# Side-chain substitutions in a minibinder against a thioredoxin family protein

The target is a thioredoxin family protein from Heliobacteriaceae, possibly one domain of a longer chain.

Target sequence: MDLLRSSSFDKVIANHDVYVVKFYTNWCPDCIRTEKGFRELASAYGDKARFGTVDAEEAASLAQNHGVRGIPTVIVFRQGKEIKRLLSKDAKTKEQIDDFLQQVLI

The site takes in a loop bearing a tryptophan, the helix that follows it and several neighbouring loops. Facing it is a 91-residue minibinder, our first lead.

Starting binder: GLRNFKTAEELLAFLEEVRRDVARVAGESLRGHRAASNAAREAYENVFDFLDKNAGSGLSKRDVRRIYKIAREIYAEVKRVHHRFPNLFLD

Predicted starting complex, target first:
């Protein structure tokens, strides 16, 4: 699972057919609660997508440019283009993120 | 890192110390905010680990409420700095 930075984000996203990104901050309780679960989902869906994370504080301009206003936010890209996102109000558990990935990737 | 708290009171004492440290250093500088952020993260990791390890072991509802109350106070303080100084994080 990749840690994405502002300088490489566009290239990495475009370099994979399907890419799933979780925007987080180090101190966000929902982000911390879902951290292990997101890693497990990255493994479980590894044949369907590549997974990465963005620290929305360290890459604040990147998060802003993608309209990320709540954390965590999970965005799915296909061939470098956003196709769907899961907002923070619906991304509080591994199960919620898994349900979203099932709808988008399967 | 995860600590090996034996009782809710030990965890609560740790969280009180983190809360005080976060409140003291938050908003002083980017370095201070990063230190507070790291302390808050450690606090939450230990809260979740402690609650998970002690599920079904007779951990009182009062202790759970006390733990979450301090944890929310820590979160609120770090979030306040993030919102008060939005340009601090534009690199």
């Amino acid at each position: 699972m990749d840690l994405l930075r502002s300088s490489s984000f566009d290239k990495v996203i475009a370099n994979h057919d399907v890419y799933v990104v979780k925007f987080y901050t180090n101190w966000c309780p929902d982000c911390i609660r879902t951290e292990k679960g997101f890693r497990e989902l990255a493994s479980a869906y590894g044949d369907k997508a590549r997974f990465g994370t963005v620290d929305a504080e360290e890459a604040a301009s990147l998060a802003q440019n993608h309209g990320v206003r709540g954390i965590p936010t999970v965005i799915v890209f296909r061939q470098g283009k956003e196709i769907k996102r899961l907002l923070s109000k619906d991304a509080k558990t591994k199960e919620q993120i898994d349900d979203f990935l099932q709808q988008v990737l399967i | 890192g995860l600590r090996n708290f034996k009782t809710a009171e030990e965890l609560l004492a740790f969280l009180e110390e983190v809360r005080r440290d976060v409140a003291r250093v938050a908003g002083e500088s980017l370095r201070g905010h990063r230190a507070a952020s790291n302390a808050a993260r450690e606090a939450y990791e230990n809260v979740f680990d402690f609650l998970d390890k002690n599920a079904g072991s007779g951990l009182s509802k009062r202790d759970v409420r006390r733990i979450y109350k301090i944890a929310r106070e820590i979160y609120a303080e770090v979030k306040r700095v993030h919102h008060r100084f939005p340009n601090l994080f534009l690199d």

Every structure and effect on binding here is a computed estimate, presumably reasonable but not measured. Each mutant is built from the current lead and compared with it. Residues belong to the binder unless identified as the target's.

## E45L/F89T

Q: What does E45L/F89T do to affinity for the target?

A: It is predicted to reduce it, so we keep the starting design. E45, on helix 2, only grazes target I32, while F89, in the terminal loop, rests against target E57. Trading that ring for a small threonine may cost packing, but the mutant cannot be placed reliably on the target, and either substitution could be responsible.

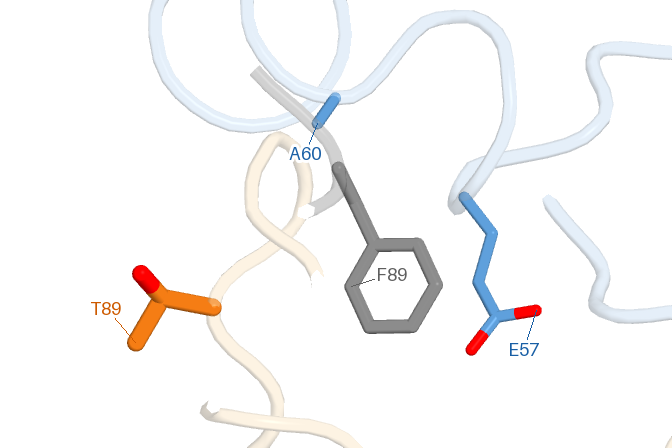
F89T overlaid on the lead's pose near target E57 and A60, with the old side chain gray, the new one orange and target residues blue. Throughout, dashed lines are the polar contacts of just the one model drawn; some don't hold up in repeat predictions, and the text doesn't count them.

## H33R/E45D

Q: How would H33R/E45D change the interaction with the target?

A: Predicted binding stays about the same, and the lead is unchanged. On helix 2, H33 hydrogen-bonds to target E57, whereas R33 finds no lasting partner despite its positive charge. D45 brushes target I32 as E45 does, and N38 loses its hydrogen bond to target N26. Apparently neither lost bond is essential here.

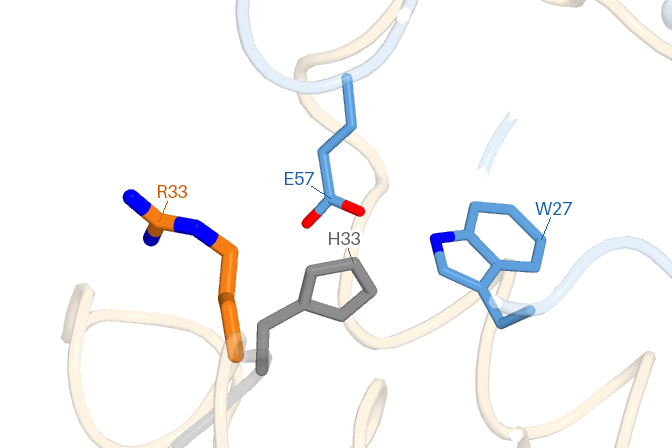
H33R beside target W27 and E57.

## S37L/R41L

Q: Does S37L/R41L affect how the binder binds the target?

A: It seems to: predicted binding weakens, and we drop the pair. In the lead's helix 2, S37 hydrogen-bonds to target N26 and touches target W27. R41 lies along target N26 and I32 and forms a salt bridge with target E35. Leucine side chains offer neither hydrogen bonds nor charge, which may be why no dependable arrangement emerges.

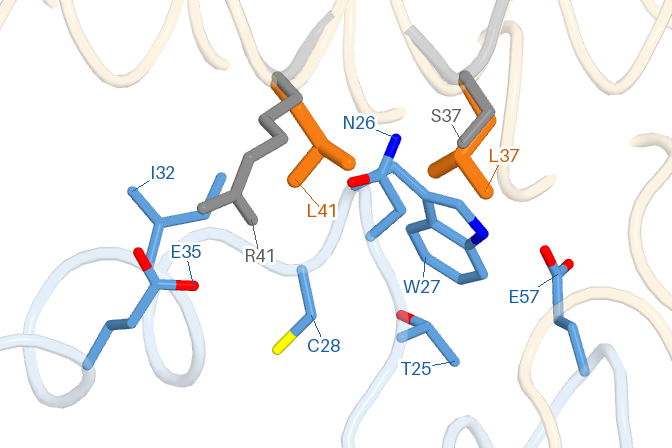
S37L/R41L overlaid on the lead's pose near target N26, W27, I32 and E35.

## F48V/K79R

Q: Is F48V/K79R likely to hurt the interaction?

A: Yes, it is expected to, so the lead stands. F48, on helix 2, covers target I32 and R33, and K79, on helix 3, leans against target W27. Valine may be too short to replace the ring, or arginine's broad tip may fit poorly. With the mutant's position uncertain, both remain guesses.

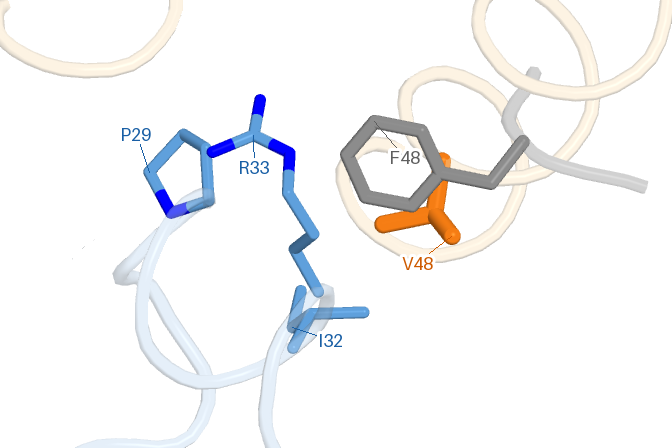
F48V with target P29, I32 and R33.

## R41A/H82L

Q: Does R41A/H82L weaken or strengthen the association?

A: It weakens the modelled association and is not adopted. Alanine cannot reproduce R41's salt bridge to target E35. H82, on helix 3, contacts target W27 and hydrogen-bonds to target E57, a bond leucine cannot make. We get no trustworthy placement, and this pair alone cannot tell us which loss matters.

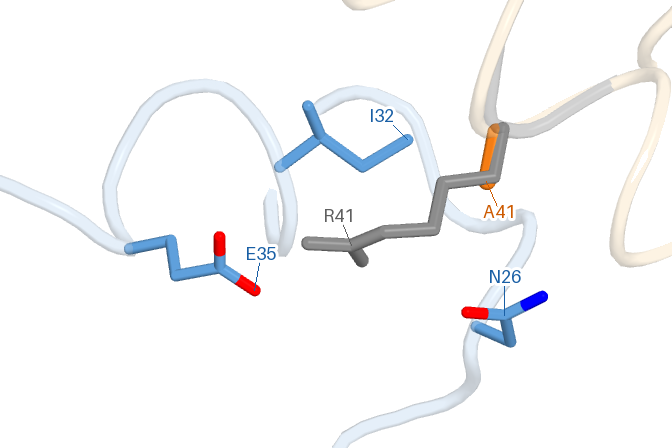
R41A overlaid on the lead's pose near target N26, I32 and E35.

## E45F/V78I

Q: What happens to affinity with E45F/V78I?

A: Predicted affinity falls, and neither substitution stays. E45 sits at the fringe by target I32, while V78, on helix 3, meets target W27 directly. Both replacements add hydrophobic bulk, so crowding is conceivable, but the new contacts are too uncertain to explain the result.

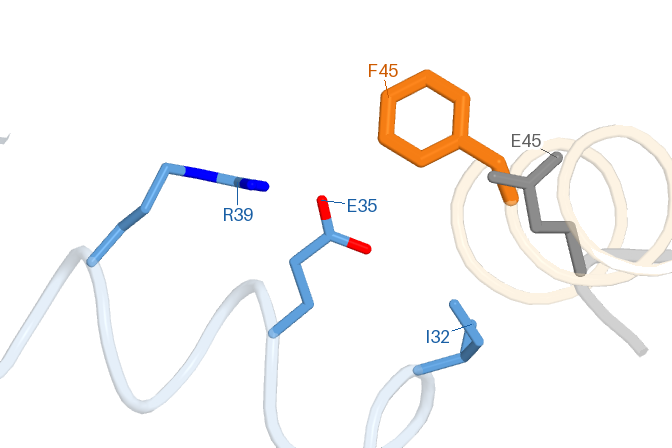
E45F with target I32, E35 and R39.

## R41Q/L90A

Q: How would R41Q/L90A alter the interaction?

A: It is computed to weaken it, leaving the lead in place. Glutamine can hydrogen-bond but lacks the charge that pairs R41 with target E35. L90, in the terminal loop, only skims target S61. That makes R41Q the likelier culprit, though it is not tested alone and the mutant's geometry is unresolved.

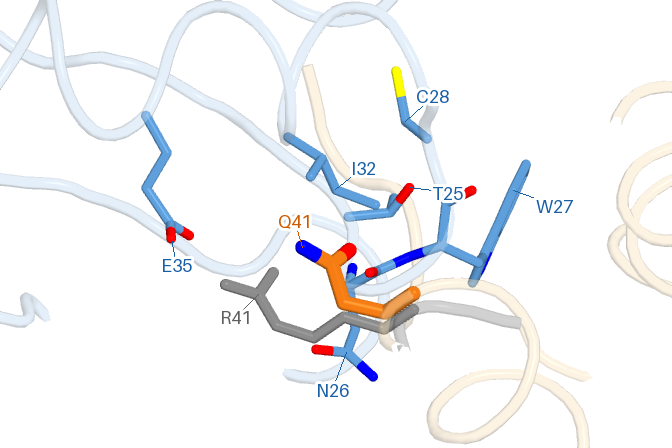
R41Q overlaid on the lead's pose near target N26, W27, I32 and E35.

## K79W

Q: Does K79W make a difference to binding?

A: It appears to: modelled binding weakens, so lysine stays. K79 lays a flexible chain against target W27. A second tryptophan could in principle stack there, yet this mutant finds no convincing fit. Perhaps the rigid indole is too bulky for the space.

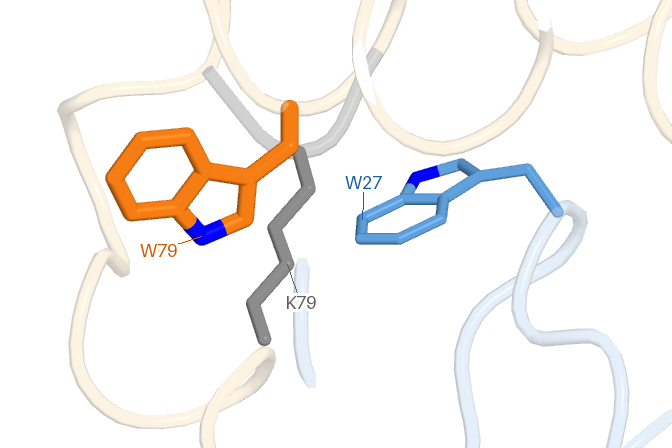
K79W beside target W27.

## S37L/H82K

Q: Should we expect S37L/H82K to harm the interaction?

A: Yes, harm is predicted, and we set it aside. L37 lacks the hydroxyl that serine offers target N26. Lysine might have replaced H82's hydrogen bond to target E57 with a salt bridge, but there is no reliable complex to show one. Both mutants carrying S37L fare worse, which casts suspicion on it.

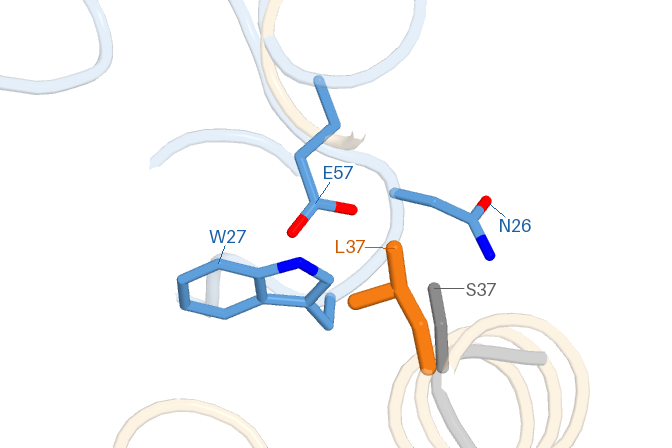
S37L overlaid on the lead's pose near target N26, W27 and E57.

## S37Y

Q: Does S37Y loosen or tighten the association?

A: It is predicted to loosen it, so we retain serine. Here position 37 is tested alone. Tyrosine keeps a hydroxyl but carries it far from the backbone, on a large ring. Although the mutant's placement is unclear, we can infer that the spot beside target N26 and W27 suits something small.

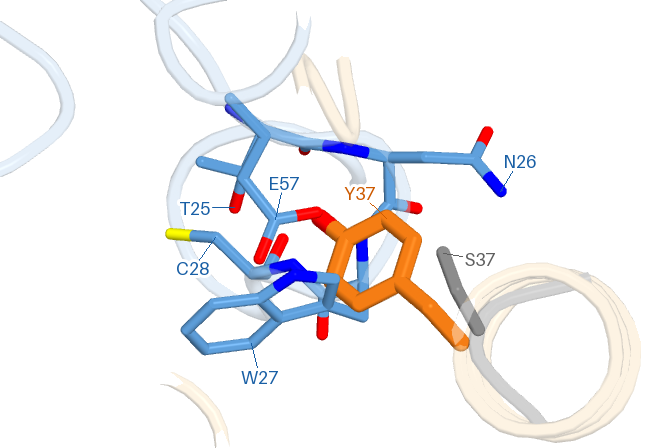
S37Y overlaid on the lead's pose near target T25, N26 and W27.

## R41L/Y75V

Q: What does R41L/Y75V do to affinity?

A: It lowers the computed affinity and is discarded. Y75, on helix 3, spreads its ring across target W27 and P29, a span valine is unlikely to cover. Leucine again removes the charge facing target E35. Either loss could account for the absence of a well-defined complex.

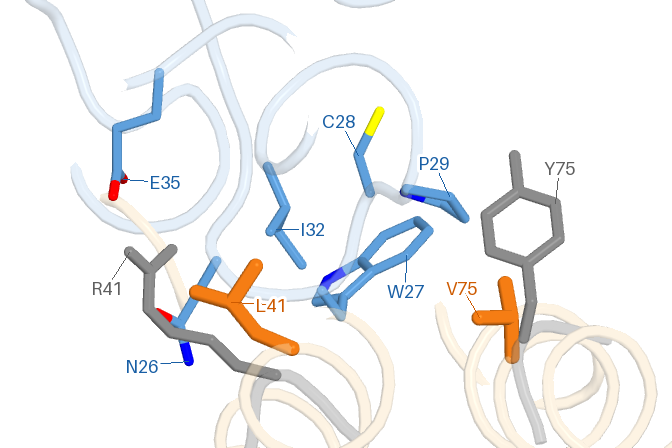
R41L/Y75V overlaid on the lead's pose near target W27, P29, I32 and E35.

## K79M/L90E

Q: How would the interaction respond to K79M/L90E?

A: It is expected to weaken, so the lead holds. Methionine resembles the lysine lying against target W27 but is uncharged, while glutamate adds a charge where L90 just reaches target S61. The mutant has no clear position, and the old contacts do not explain the decline.

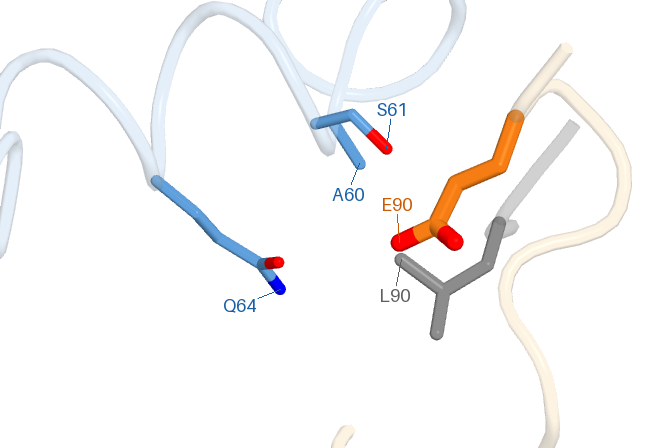
L90E with target A60, S61 and Q64.

## S37H/K79Q

Q: Does S37H/K79Q have any effect on binding?

A: Apparently so: predicted binding declines, and neither is kept. Histidine puts a ring where S37 meets target N26 and W27, and glutamine removes K79's charge beside that tryptophan. The new contacts cannot be trusted, but leucine, tyrosine and histidine together suggest a size limit at position 37.

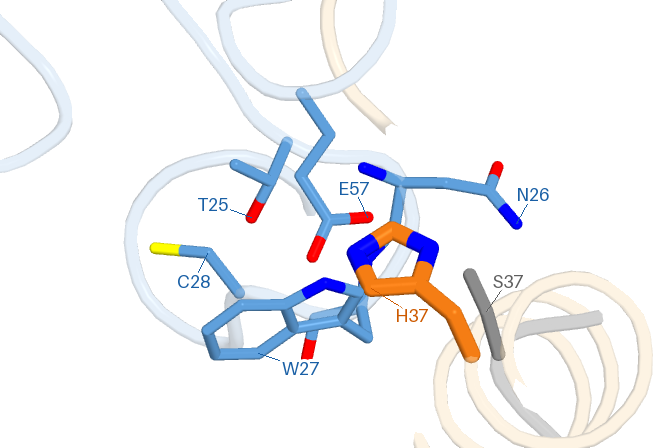
S37H overlaid on the lead's pose near target N26, W27 and E57.

## R41K/L90F

Q: Is R41K/L90F likely to damage the interaction?

A: Yes, the modelled interaction suffers, and we keep the lead. Lysine preserves the charge facing target E35 but lacks arginine's reach and flat, multiply hydrogen-bonding tip. Charge alone may therefore be insufficient. However, the new ring at position 90, near target S61 in the lead, could also be responsible, and no firm structure settles it.

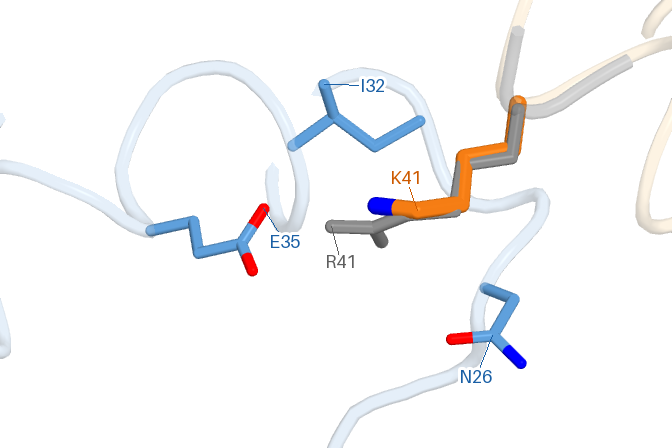
R41K with target N26, I32 and E35.

## K79M/L90F

Q: Does K79M/L90F weaken or strengthen the association?

A: It weakens it in the prediction and is not carried forward. It removes the charge beside target W27 and enlarges a residue that scarcely meets target S61, leaving the binder's position in doubt. Each substitution appears in another weaker mutant, but never alone, so we cannot divide the blame.

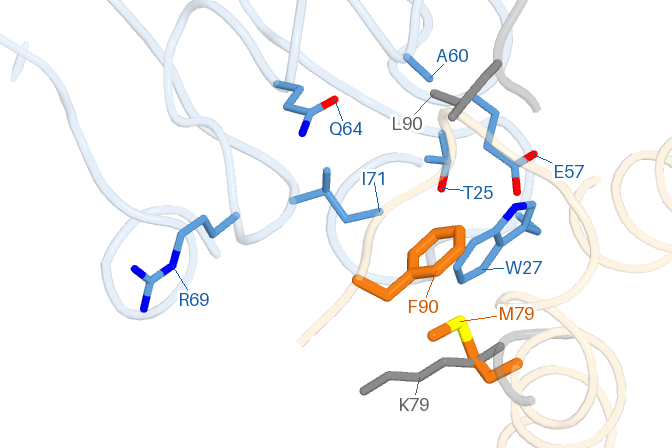
K79M/L90F overlaid on the lead's pose near target W27, E57, R69 and I71.

## H82L/P86F

Q: What does H82L/P86F do to affinity for the target?

A: It raises predicted affinity greatly, and this mutant becomes the current lead. L82 gives up histidine's hydrogen bond to target E57 but stays against target W27 and E57. At the end of helix 3, where P86 has no persistent contact, F86 now rests on target E57. The binder shifts: Y44 reaches target W27, L88 meets target A56 and E57, and N38 loses its hydrogen bond to target N26.

Glutamate has a nonpolar stem, and covering it may be worth more than an exposed hydrogen bond. Removing proline may also let the backbone rearrange. Neither substitution earns the credit alone, but since leucine is tolerated here, R41A looks more suspect in R41A/H82L.

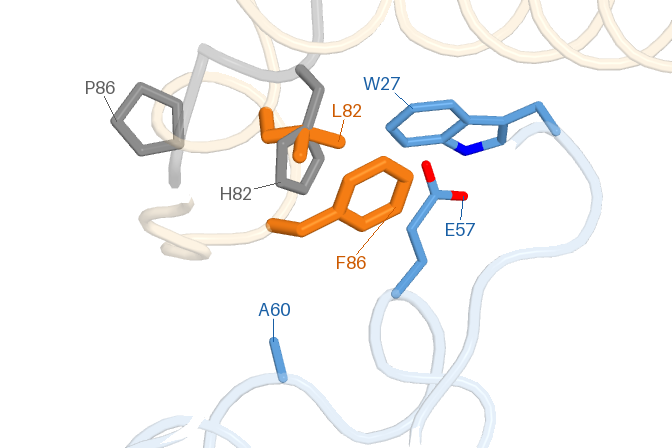
H82L/P86F with target W27, E57 and A60.

## V78P

Q: How would V78P change the interaction?

A: It is predicted to strengthen it, and it joins H82L/P86F in the current lead. Like valine, P78 sits against target W27, but the binder shifts again. R41 gains contact with target W27, and N87 gains hydrogen bonds to target R69, including one involving backbone. Y44 leaves target W27 and I32, and L88 leaves target E57.

Proline usually disrupts a helix because it cannot donate a backbone hydrogen bond. Here its compact ring, or a local bend, may seat the binder better around the tryptophan. That would fit the poorer result with the larger isoleucine, although E45F clouds that comparison.

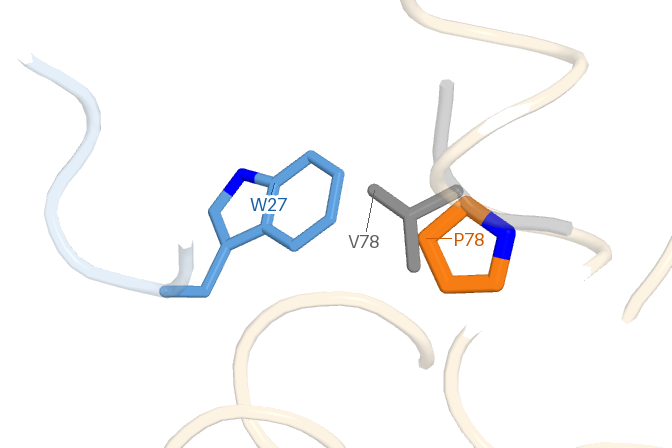
V78P beside target W27.

## H33Y/A40V

Q: Does H33Y/A40V affect how the binder binds?

A: It seems to: predicted binding improves, and both helix 2 substitutions are kept. H33 hydrogen-bonds only to target E57, whereas Y33 bonds to both target W27 and E57 and also lies against the glutamate. A40 hardly reaches target W27, but V40 fits against it. N38 regains its hydrogen bond to target N26, while N87 loses its backbone bond with target R69 and L88 loses contact with target V68.

Both larger side chains plausibly complete the enclosure of the tryptophan, though we cannot separate their contributions.

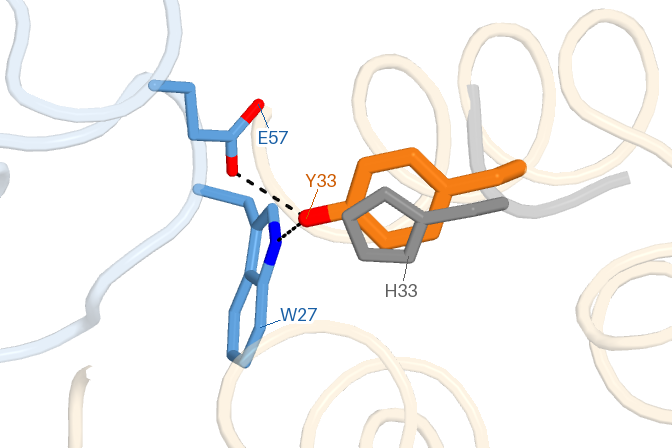
H33Y with target W27 and E57.

## H33Y/A40V/V78P/H82L/P86F

The best design overall carries these five substitutions. It is predicted to bind far better than the starting design, with a confidently modelled interface.

Final binder: GLRNFKTAEELLAFLEEVRRDVARVAGESLRGYRAASNAVREAYENVFDFLDKNAGSGLSKRDVRRIYKIAREIYAEPKRVLHRFFNLFLD

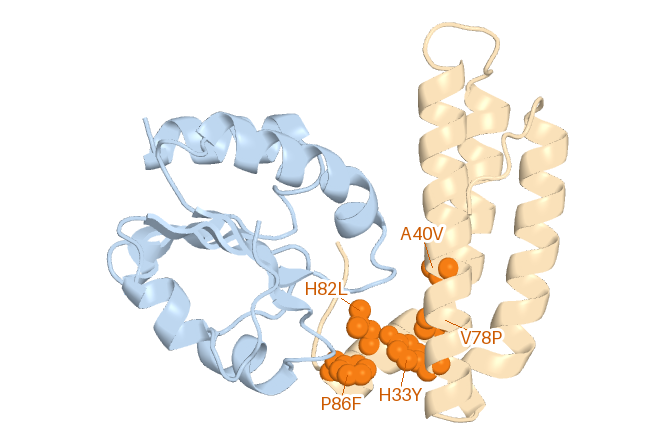
The whole final complex, with the target pale blue, the binder pale orange and side chains that differ from the start as orange spheres.

## What this target wants from a binder

The predictions favor surrounding target W27 with well-fitted, largely nonpolar side chains: compact V40 and P78, aliphatic L82 and aromatic Y75. Beside it, target E57 is covered by L82, F86 and Y33, with the tyrosine also supplying hydrogen bonds.

Along helix 2, they favor a small polar residue at 37 for target N26, supported by N38, and arginine at 41 to span target N26, W27 and I32 and pair with target E35. The rings of Y44 and F48 cover target P29, with F48 extending to target I32 and R33.

The terminal loop contributes with its sequence unchanged. N87 and L88 engage target R69, F89 makes backbone hydrogen bonds with target R69 and I71, L90 nestles against target W27, C28 and I71, and D91 hydrogen-bonds to target S88 and K89.

The predictions argue against bulk at 37 and, in the starting design, tryptophan at 79. Replacing R41, making other changes at 79 or 90, and shrinking the rings at 48, 75 or 89 also look unfavorable, though that evidence comes only from paired substitutions. Overall, they favor keeping serine and arginine opposite target N26 and E35 while improving the fit around target W27 and E57.